User: The target is vacuolar protein-sorting-associated protein 24 from Mucoromycota.

Target sequence: MASTIKSSYESIQRFFGKQTPEEMVRKWRLEINSQQRALDRQKRNIETEEKKVHLSIKQIAKKGDIKTCKMLAKELVRSRRQKDRIVTSKAQLNSISMQLQHQLCMKKKKKRLWVLGAIVLFTLSHG

Starting binder: SAQKLAIREAREFAREIARKDPEEGRELFRLLDEADRRVDRGENVAMMLAAIYGRIVEWYNAQDQ

Computed backbone of the complex, before any changes:
């Protein structure tokens, strides 16, 4: 446990180097923007698949296969839940981006909070 | 792992917050416990950890006002 934790800290420090709080906030914002673009791509991919499912439902309904239509409708419900999660995630990323600006003004007040922030940024970048 | 490290460190903050704001502390622990369970299942919780971090930062910023 302690050895694994130390190794994780060393990897994080090697990745970020010795950076000023301002440079770290800038890297945070760039990474958050990248994650938001990735979420937008996921949402567009889901929407494309939803269109295919919608067309399939129309064709299968003409054949009278009610059981298959119900199954596909359940898939659309799950798809909507996935999109709702994406919207929530994007809102959370926006909130964090705004909070990072505020944190810059309060730099050095809570060193431990900056350490946690660096760890979290590392997980976003590598995980 | 880095996710486990983040959860461990965030729990320390949640404990500190719980002393002054038990309701917020309980909610943070609930979220961290869920994140921990998901990591144990092999799930990626980076976004969940980012949200927890933002919530912690917001709490401390509110204390400075």
């Amino acid at each position: 446990m302690a050895s694994t934790i130390k190794s994780s800290y060393e990897s994080i420090q090697r990745f970020f180097g010795k950076q000023t709080p301002e440079e770290m906030v800038r890297k945070w914002r760039l990474e958050i923007n990248s994650q938001q673009r990735a979420l937008d791509r996921q949402k567009r991919n889901i929407e494309t698949e939803e269109k295919k499912v919608h067309l399939s439902i129309k064709q299968i309904a003409k054949k009278g296969d009610i059981k298959t239509c119900k199954m596909l409708a359940k898939e659309l419900v799950r798809s909507r839940r996935q999109k709702d999660r994406i919207v929530t995630s994007k809102a959370q990323l926006n909130s964090i981006s705004m909070q990072l600006q505020h944190q810059l003004c309060m730099k050095k007040k809570k060193k431990r909070l900056w350490v946690l922030g660096a760890i979290v940024l590392f997980t976003l970048s590598h995980g | 792992s880095a996710q486990k490290l983040a959860i461990r460190e965030a729990r320390e903050f949640a404990r500190e917050i719980a002393r002054k704001d038990p309701e917020e502390g309980r909610e943070l622990f609930r979220l961290l416990d869920e994140a921990d369970r998901r990591v144990d299942r092999g799930e990626n919780v980076a976004m969940m950890l980012a949200a927890i971090y933002g919530r912690i930062v917001e709490w401390y910023n509110a204390q400075d006002q």

All structures and binding effects here are computed, not measured. What does Ala50→Leu do in the binder's third helix?

Expert: Ala50 only grazes the target's Ile96, Val120 and Leu124. With leucine, predicted affinity increases, and this design becomes the baseline. Leu50 packs against all three plus Trp28 and Leu93, probably filling a hydrophobic pocket that alanine leaves mostly empty. The binder's Glu9 loses its hydrogen bond to target Tyr9.

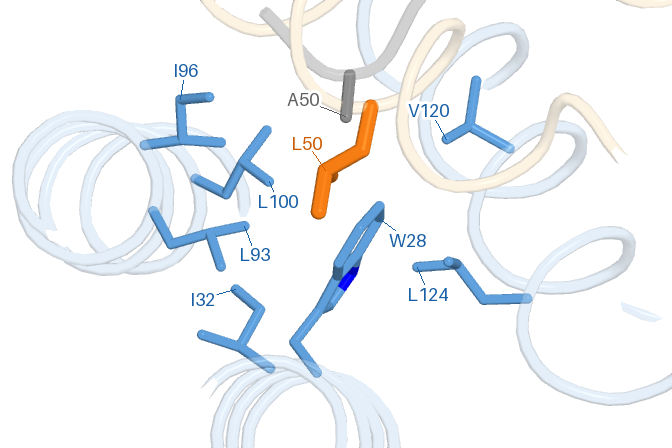
Ala50→Leu, with the old side chain gray, the new one orange and target residues blue, including Trp28, Leu93 and Ile96. Each close-up shows one of several predicted models, with close polar atoms joined by dashes; a bond that most other predictions lack is treated as absent in the text.

User: What about Val57→Ile, further along that helix?

Expert: Val57 rests on the target's Gln99 and Leu113. Predicted affinity is essentially unchanged, so valine stays. Isoleucine also reaches Leu100, but that apparently adds little.

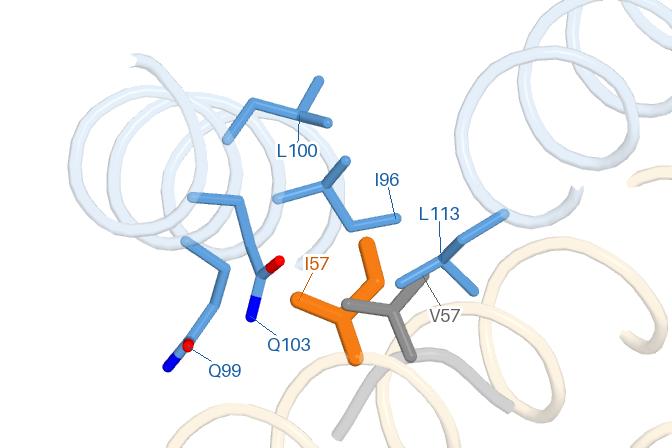
Val57→Ile beside target Gln99, Leu100 and Leu113.

User: And Phe13→Glu, Ala46→Trp and Met47→Phe together?

Expert: Phe13 lies against the target's Arg112, Leu113 and Leu116, Ala46 against Thr123 and Leu124, and Met47 against Gln35 and Leu93. Predicted affinity decreases sharply, and no reliable binding arrangement emerges. A charge beside leucines or crowding by the new rings could be responsible.

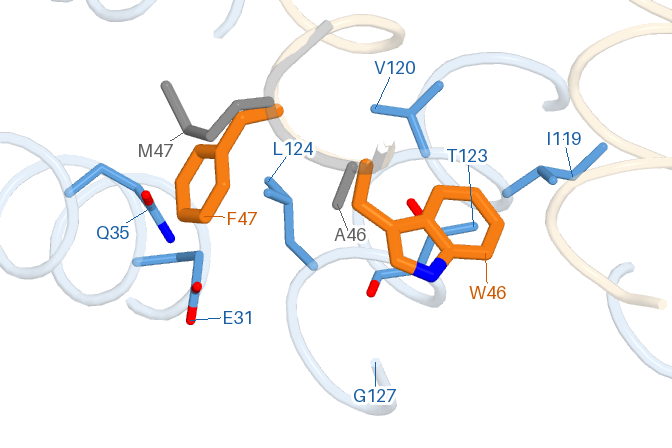
Ala46→Trp and Met47→Phe overlaid on the baseline pose, near target Gln35, Thr123 and Leu124.

User: How does Ala10→Val fare in the first helix?

Expert: Ala10 sits against the target's Leu116. The design shows a large decrease in predicted affinity. Its placement is uncertain, but the space may be too tight for a branched side chain.

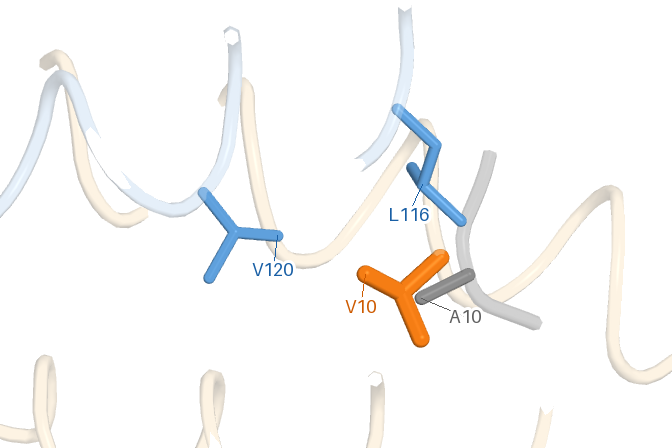
Ala10→Val with target Leu116 and Val120.

User: What happens with Gly54→Ala?

Expert: Gly54 brushes the target's Ile96 and Gln99. Predicted affinity holds about level, and the baseline keeps glycine. The added methyl packs on Ile96, seemingly tolerated without being useful.

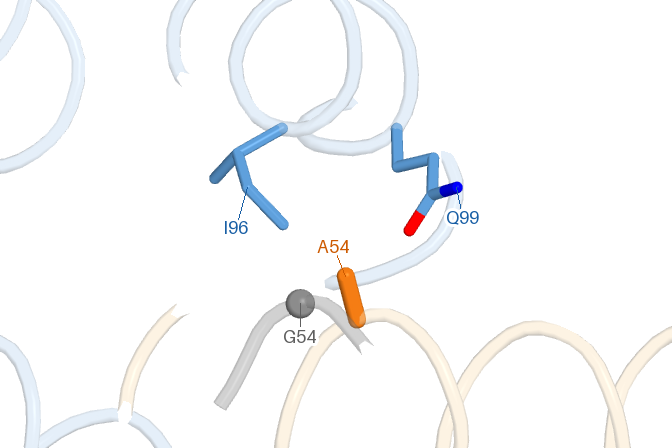
Gly54→Ala next to target Ile96 and Gln99.

User: Suppose we combine Ala2→Ser, Leu49→Met and Asp64→Gln.

Expert: Ala2 contacts the target's Phe122, Leu49 skims Val120 and Thr123, and Asp64 has no steady partner. Together these mutations decrease predicted affinity. Ser2 keeps Phe122 and hydrogen-bonds to Thr123, Met49 packs on Val120, and Gln64 stays unengaged. The binder's Leu50 loses target Leu124, which may outweigh those gains.

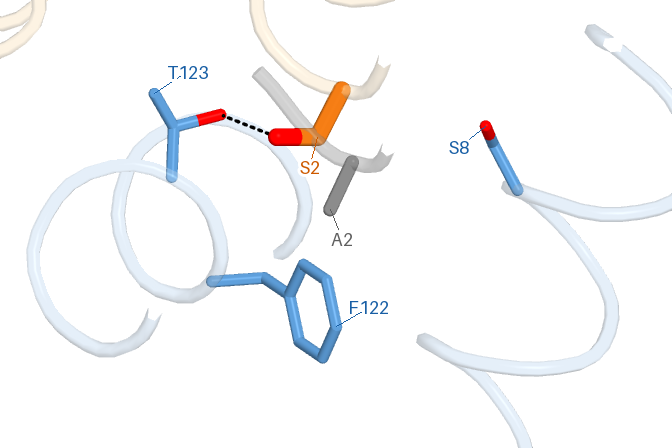
Ala2→Ser near target Ser8, Phe122 and Thr123.

User: What about Asp64→Trp alone?

Expert: Asp64, near the binder's end, makes no lasting contact with the target. With tryptophan, predicted affinity decreases and the pose is doubtful. The contacts don't explain this, though losing a negative charge near the target's lysines might matter.

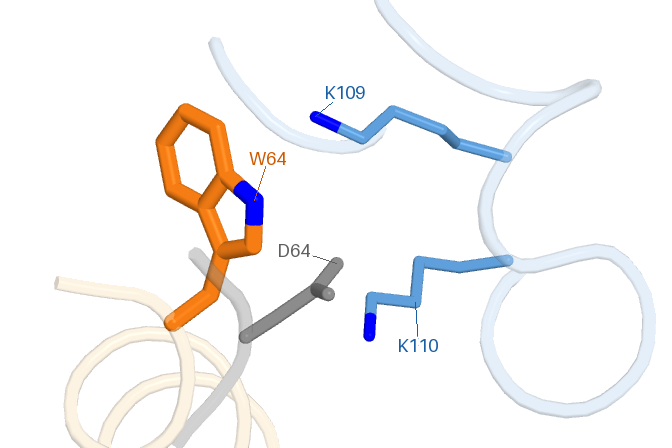
Asp64→Trp overlaid on the baseline pose, near target Lys109 and Lys110.

User: How about Glu9→Leu, Met47→Leu and Leu50→Ala?

Expert: Glu9 lightly touches the target's Tyr9, Leu116 and Ile119, Met47 meets Gln35 and Leu93, and Leu50 fills the pocket by Trp28 and Ile96. The result is a decrease in predicted affinity, with no dependable pose. Emptying the pocket again plausibly contributes, though the other mutations may too.

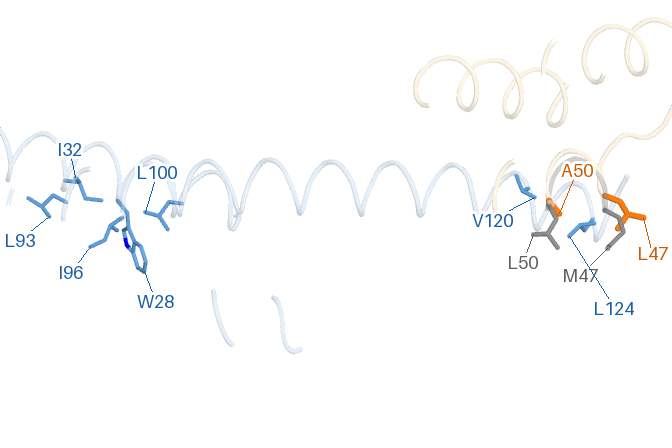
Leu50→Ala and Met47→Leu with target Trp28, Leu93, Ile96 and Leu124.

User: And Leu5→Gln, Tyr53→Gly and Ile56→Thr?

Expert: Leu5 packs on the target's Ser8 and Ile119, and Ile56 grazes Leu113 and Leu116. Tyr53 spans Trp28, Leu113, Leu116, Gly117 and Val120, and hydrogen-bonds to the Leu113 backbone. Predicted affinity decreases steeply, leaving no trustworthy pose. Removing such a well-connected ring is the obvious suspect, but all three mutations strip away hydrophobic surface.

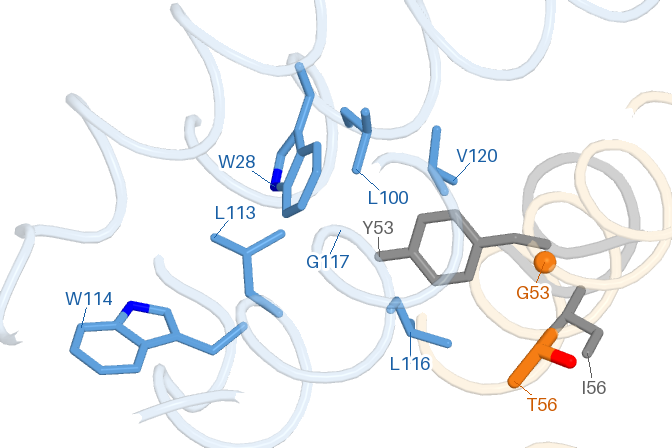
Tyr53→Gly and Ile56→Thr near target Trp28, Leu113 and Leu116.

User: What does Phe13→Tyr do?

Expert: Phe13 covers the target's Arg112, Leu113 and Leu116. Adding the hydroxyl decreases predicted affinity. The pose is unresolved, but a polar tip may suit this largely nonpolar patch poorly.

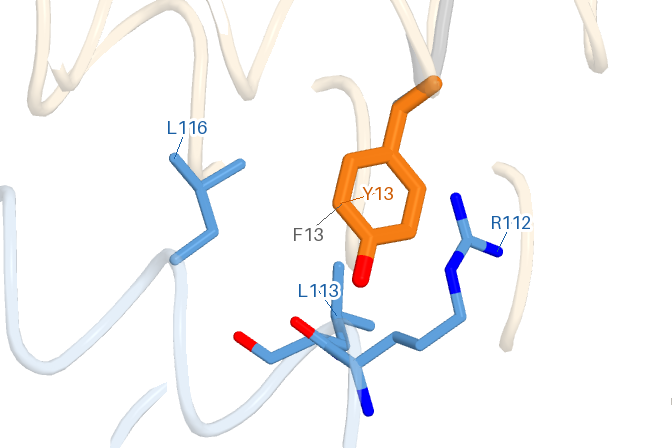
Phe13→Tyr overlaid on the baseline pose, with target Arg112, Leu113 and Leu116.

User: And Asn44→Asp, in the loop before the third helix?

Expert: Asn44 hydrogen-bonds to the backbone of the target's Gly127. Predicted affinity decreases, and the binder's position becomes unclear. Aspartate lacks the amide that can donate a hydrogen bond, which may be the cause.

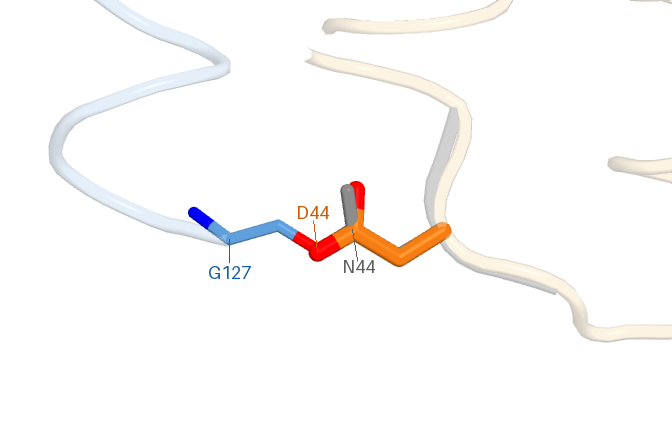
Asn44→Asp overlaid on the baseline pose, beside target Gly127.

User: How does Leu50→Phe compare?

Expert: Leu50 nestles among the target's Trp28, Leu93, Ile96, Val120 and Leu124. Phenylalanine brings a large decrease in predicted affinity and no credible pose. The pocket probably cannot accommodate a rigid ring.

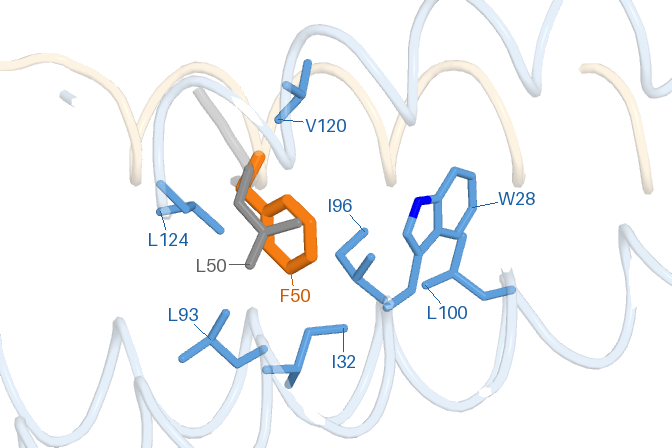
Leu50→Phe amid target Trp28, Leu93, Ile96, Val120 and Leu124.

User: What about Ile56→Val?

Expert: Ile56 just reaches the target's Leu113 and Leu116. Here predicted affinity decreases. Valine grazes only Leu113, so even light contact at this edge may count. Elsewhere, the binder's Ala2 gains a backbone hydrogen bond with target Ser8 and Glu9 packs on Ile119, apparently without compensating.

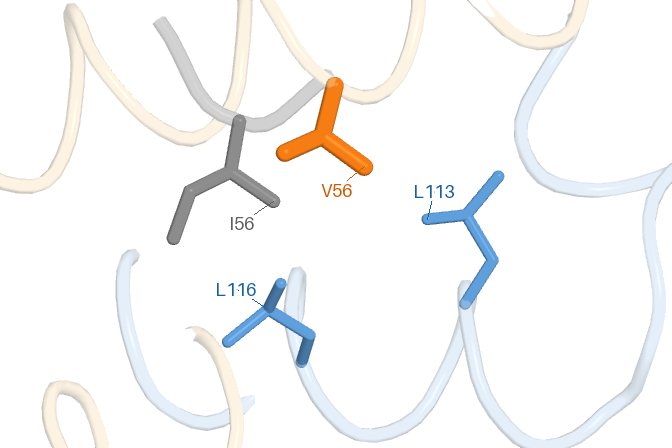
Ile56→Val beside target Leu113 and Leu116.

User: Take Arg8→Ala, Ala46→Ile and Leu49→Ile together.

Expert: Arg8 brushes the target's Ile5, Ala46 packs on Thr123 and Leu124, and Leu49 skims Val120 and Thr123. Predicted affinity decreases greatly, with no settled pose. Position 46 may need to stay small, although neither design that enlarges it does so in isolation.

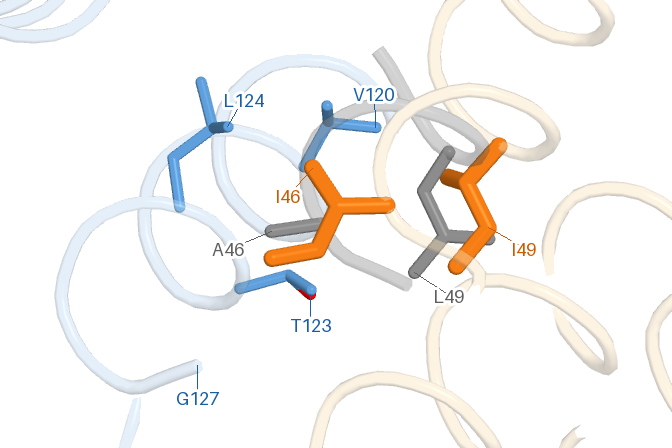
Ala46→Ile and Leu49→Ile near target Val120, Thr123 and Leu124.

User: What of Glu16→Gln, Leu49→Phe and Tyr60→Ser?

Expert: Glu16 forms a salt bridge with the target's Arg112, Leu49 lightly meets Val120 and Thr123, and Tyr60 leans on Leu113. This design suffers a large decrease in predicted affinity and cannot be placed reliably. The lost charge pair, the added bulk and the missing tyrosine ring could each contribute.

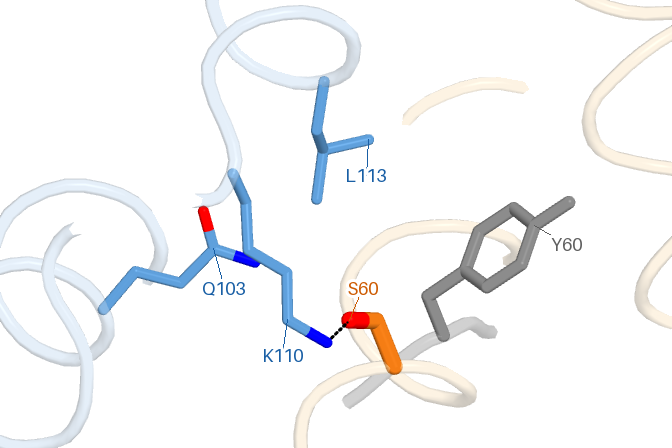
Tyr60→Ser with target Gln103, Lys110 and Leu113.

User: What happens with Val57→Leu?

Expert: Val57 contacts the target's Gln99 and Leu113. Predicted affinity increases substantially, making this the new baseline. Leucine keeps both and adds Leu100 and Gln103. It branches farther from the backbone than isoleucine, which misses Gln103, so shape probably matters more than size. Other contacts shift too: the binder's Phe13 gains target Lys110 and Leu50 trades Val120 for Gln92, while Asn44 loses its hydrogen bond.

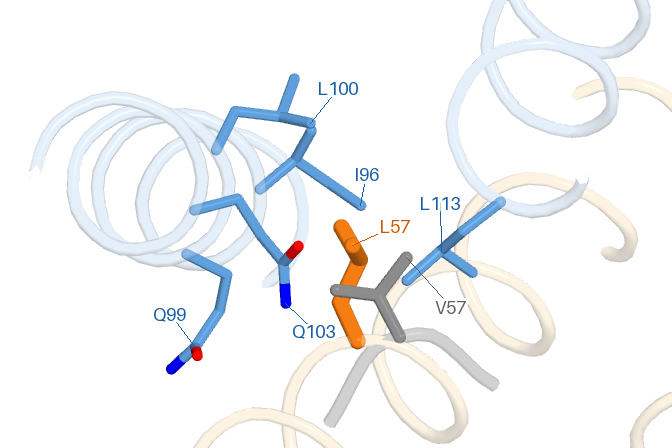
Val57→Leu among target Gln99, Leu100, Gln103 and Leu113.

User: And Ala10→Ser?

Expert: Ala10 still packs on the target's Leu116. Serine decreases predicted affinity. It makes only glancing contact there, and the binder's Phe13 and Leu49 lose target Lys110 and Val120, respectively. Given the valine result, this spot seems to want something both small and nonpolar.

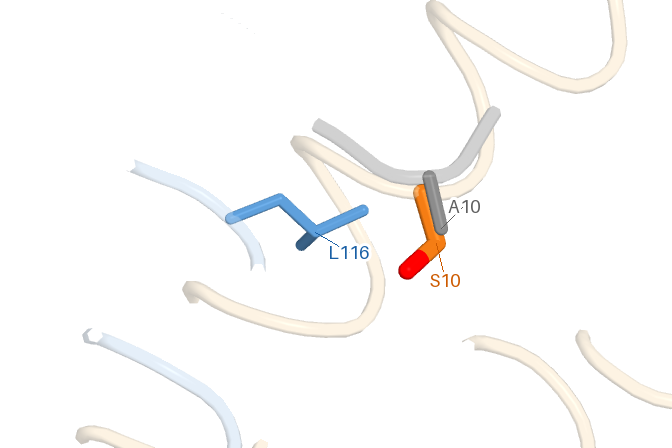
Ala10→Ser beside target Leu116.

User: How do Ala2→Ile, Leu50→Val and Glu58→Phe fare together?

Expert: Ala2 touches the target's Phe122, Leu50 packs on Gln92, Leu93, Ile96 and Leu124, and Glu58 grazes Gln99. Predicted affinity increases, and all three enter the baseline. Ile2 adds Thr123, Val50 swaps Leu93 for Trp28, and Phe58 packs on Gln99 with a backbone hydrogen bond. The binder's Asn44 also regains its bond to target Gly127. Broader packing may explain the gain, but no single mutation can be credited.

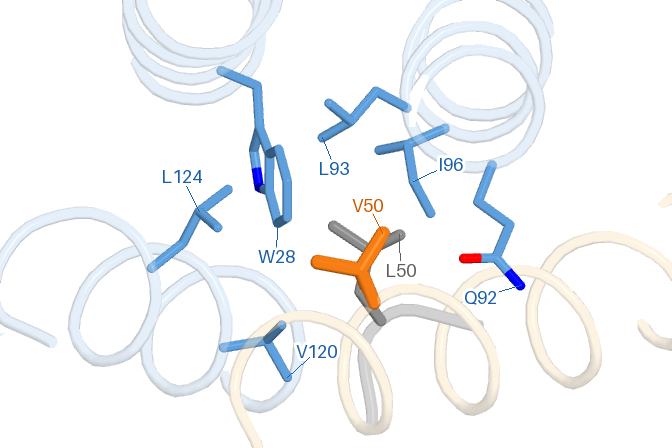
Leu50→Val with target Trp28, Gln92, Ile96 and Leu124.

User: What does Leu57→Ile do in this setting?

Expert: Leu57 touches the target's Gln99, Leu100, Gln103 and Leu113. Predicted affinity decreases, so leucine stays. Isoleucine again misses Gln103, while the binder's Asn61 loses its packing there and Phe58 loses its hydrogen bond to Gln99. That supports the idea that leucine's reach matters.

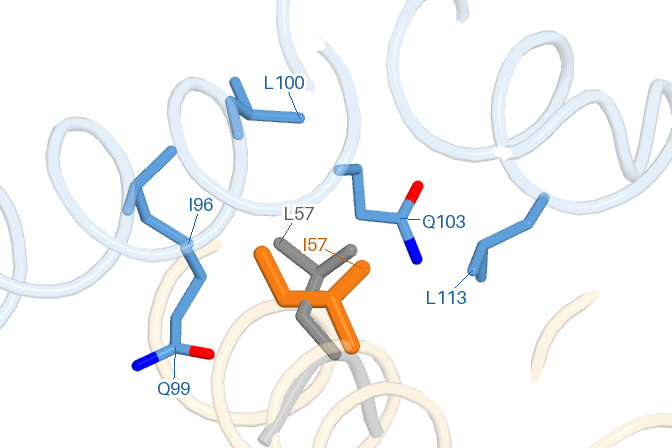
Leu57→Ile near target Gln99, Leu100, Gln103 and Leu113.

User: Which design is best overall?

Expert: The one carrying Ala2→Ile, Ala50→Val, Val57→Leu and Glu58→Phe. Its modelled interface is confident, and its predicted affinity is far above that of the start.

Final binder: SIQKLAIREAREFAREIARKDPEEGRELFRLLDEADRRVDRGENVAMMLVAIYGRILFWYNAQDQ

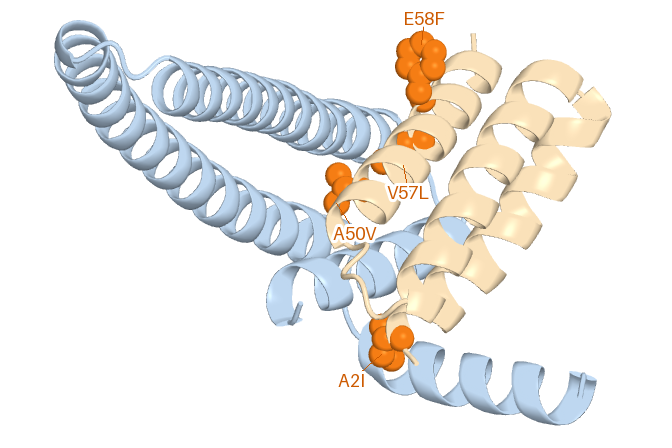
The final complex, with the target pale blue, the binder pale orange and side chains that differ from the start as orange spheres.

User: So what does this target want from a binder?

Expert: The predictions favor closely fitted hydrophobic side chains on the first and third helices. Binder position 57 wants leucine, reaching the target's Leu100 and Gln103. Position 50 suits a medium aliphatic residue in the pocket by target Trp28, Ile96 and Leu124: leucine, or valine alongside Ile2 and Phe58. The binder's Ala10, Phe13, Tyr53 and Ile56 cover the patch around target Leu113 and Leu116.

At the edges, the predictions favor keeping the binder's Asn44 by target Gly127 and Asp64, which ends up paired with Lys108. Support for Tyr53, Tyr60, a small residue at 46 and Glu16's salt bridge to target Arg112 rests on contacts and combined mutations. Avoid phenylalanine at 50, valine or serine at 10, a polar group at 13, and valine or isoleucine at 57.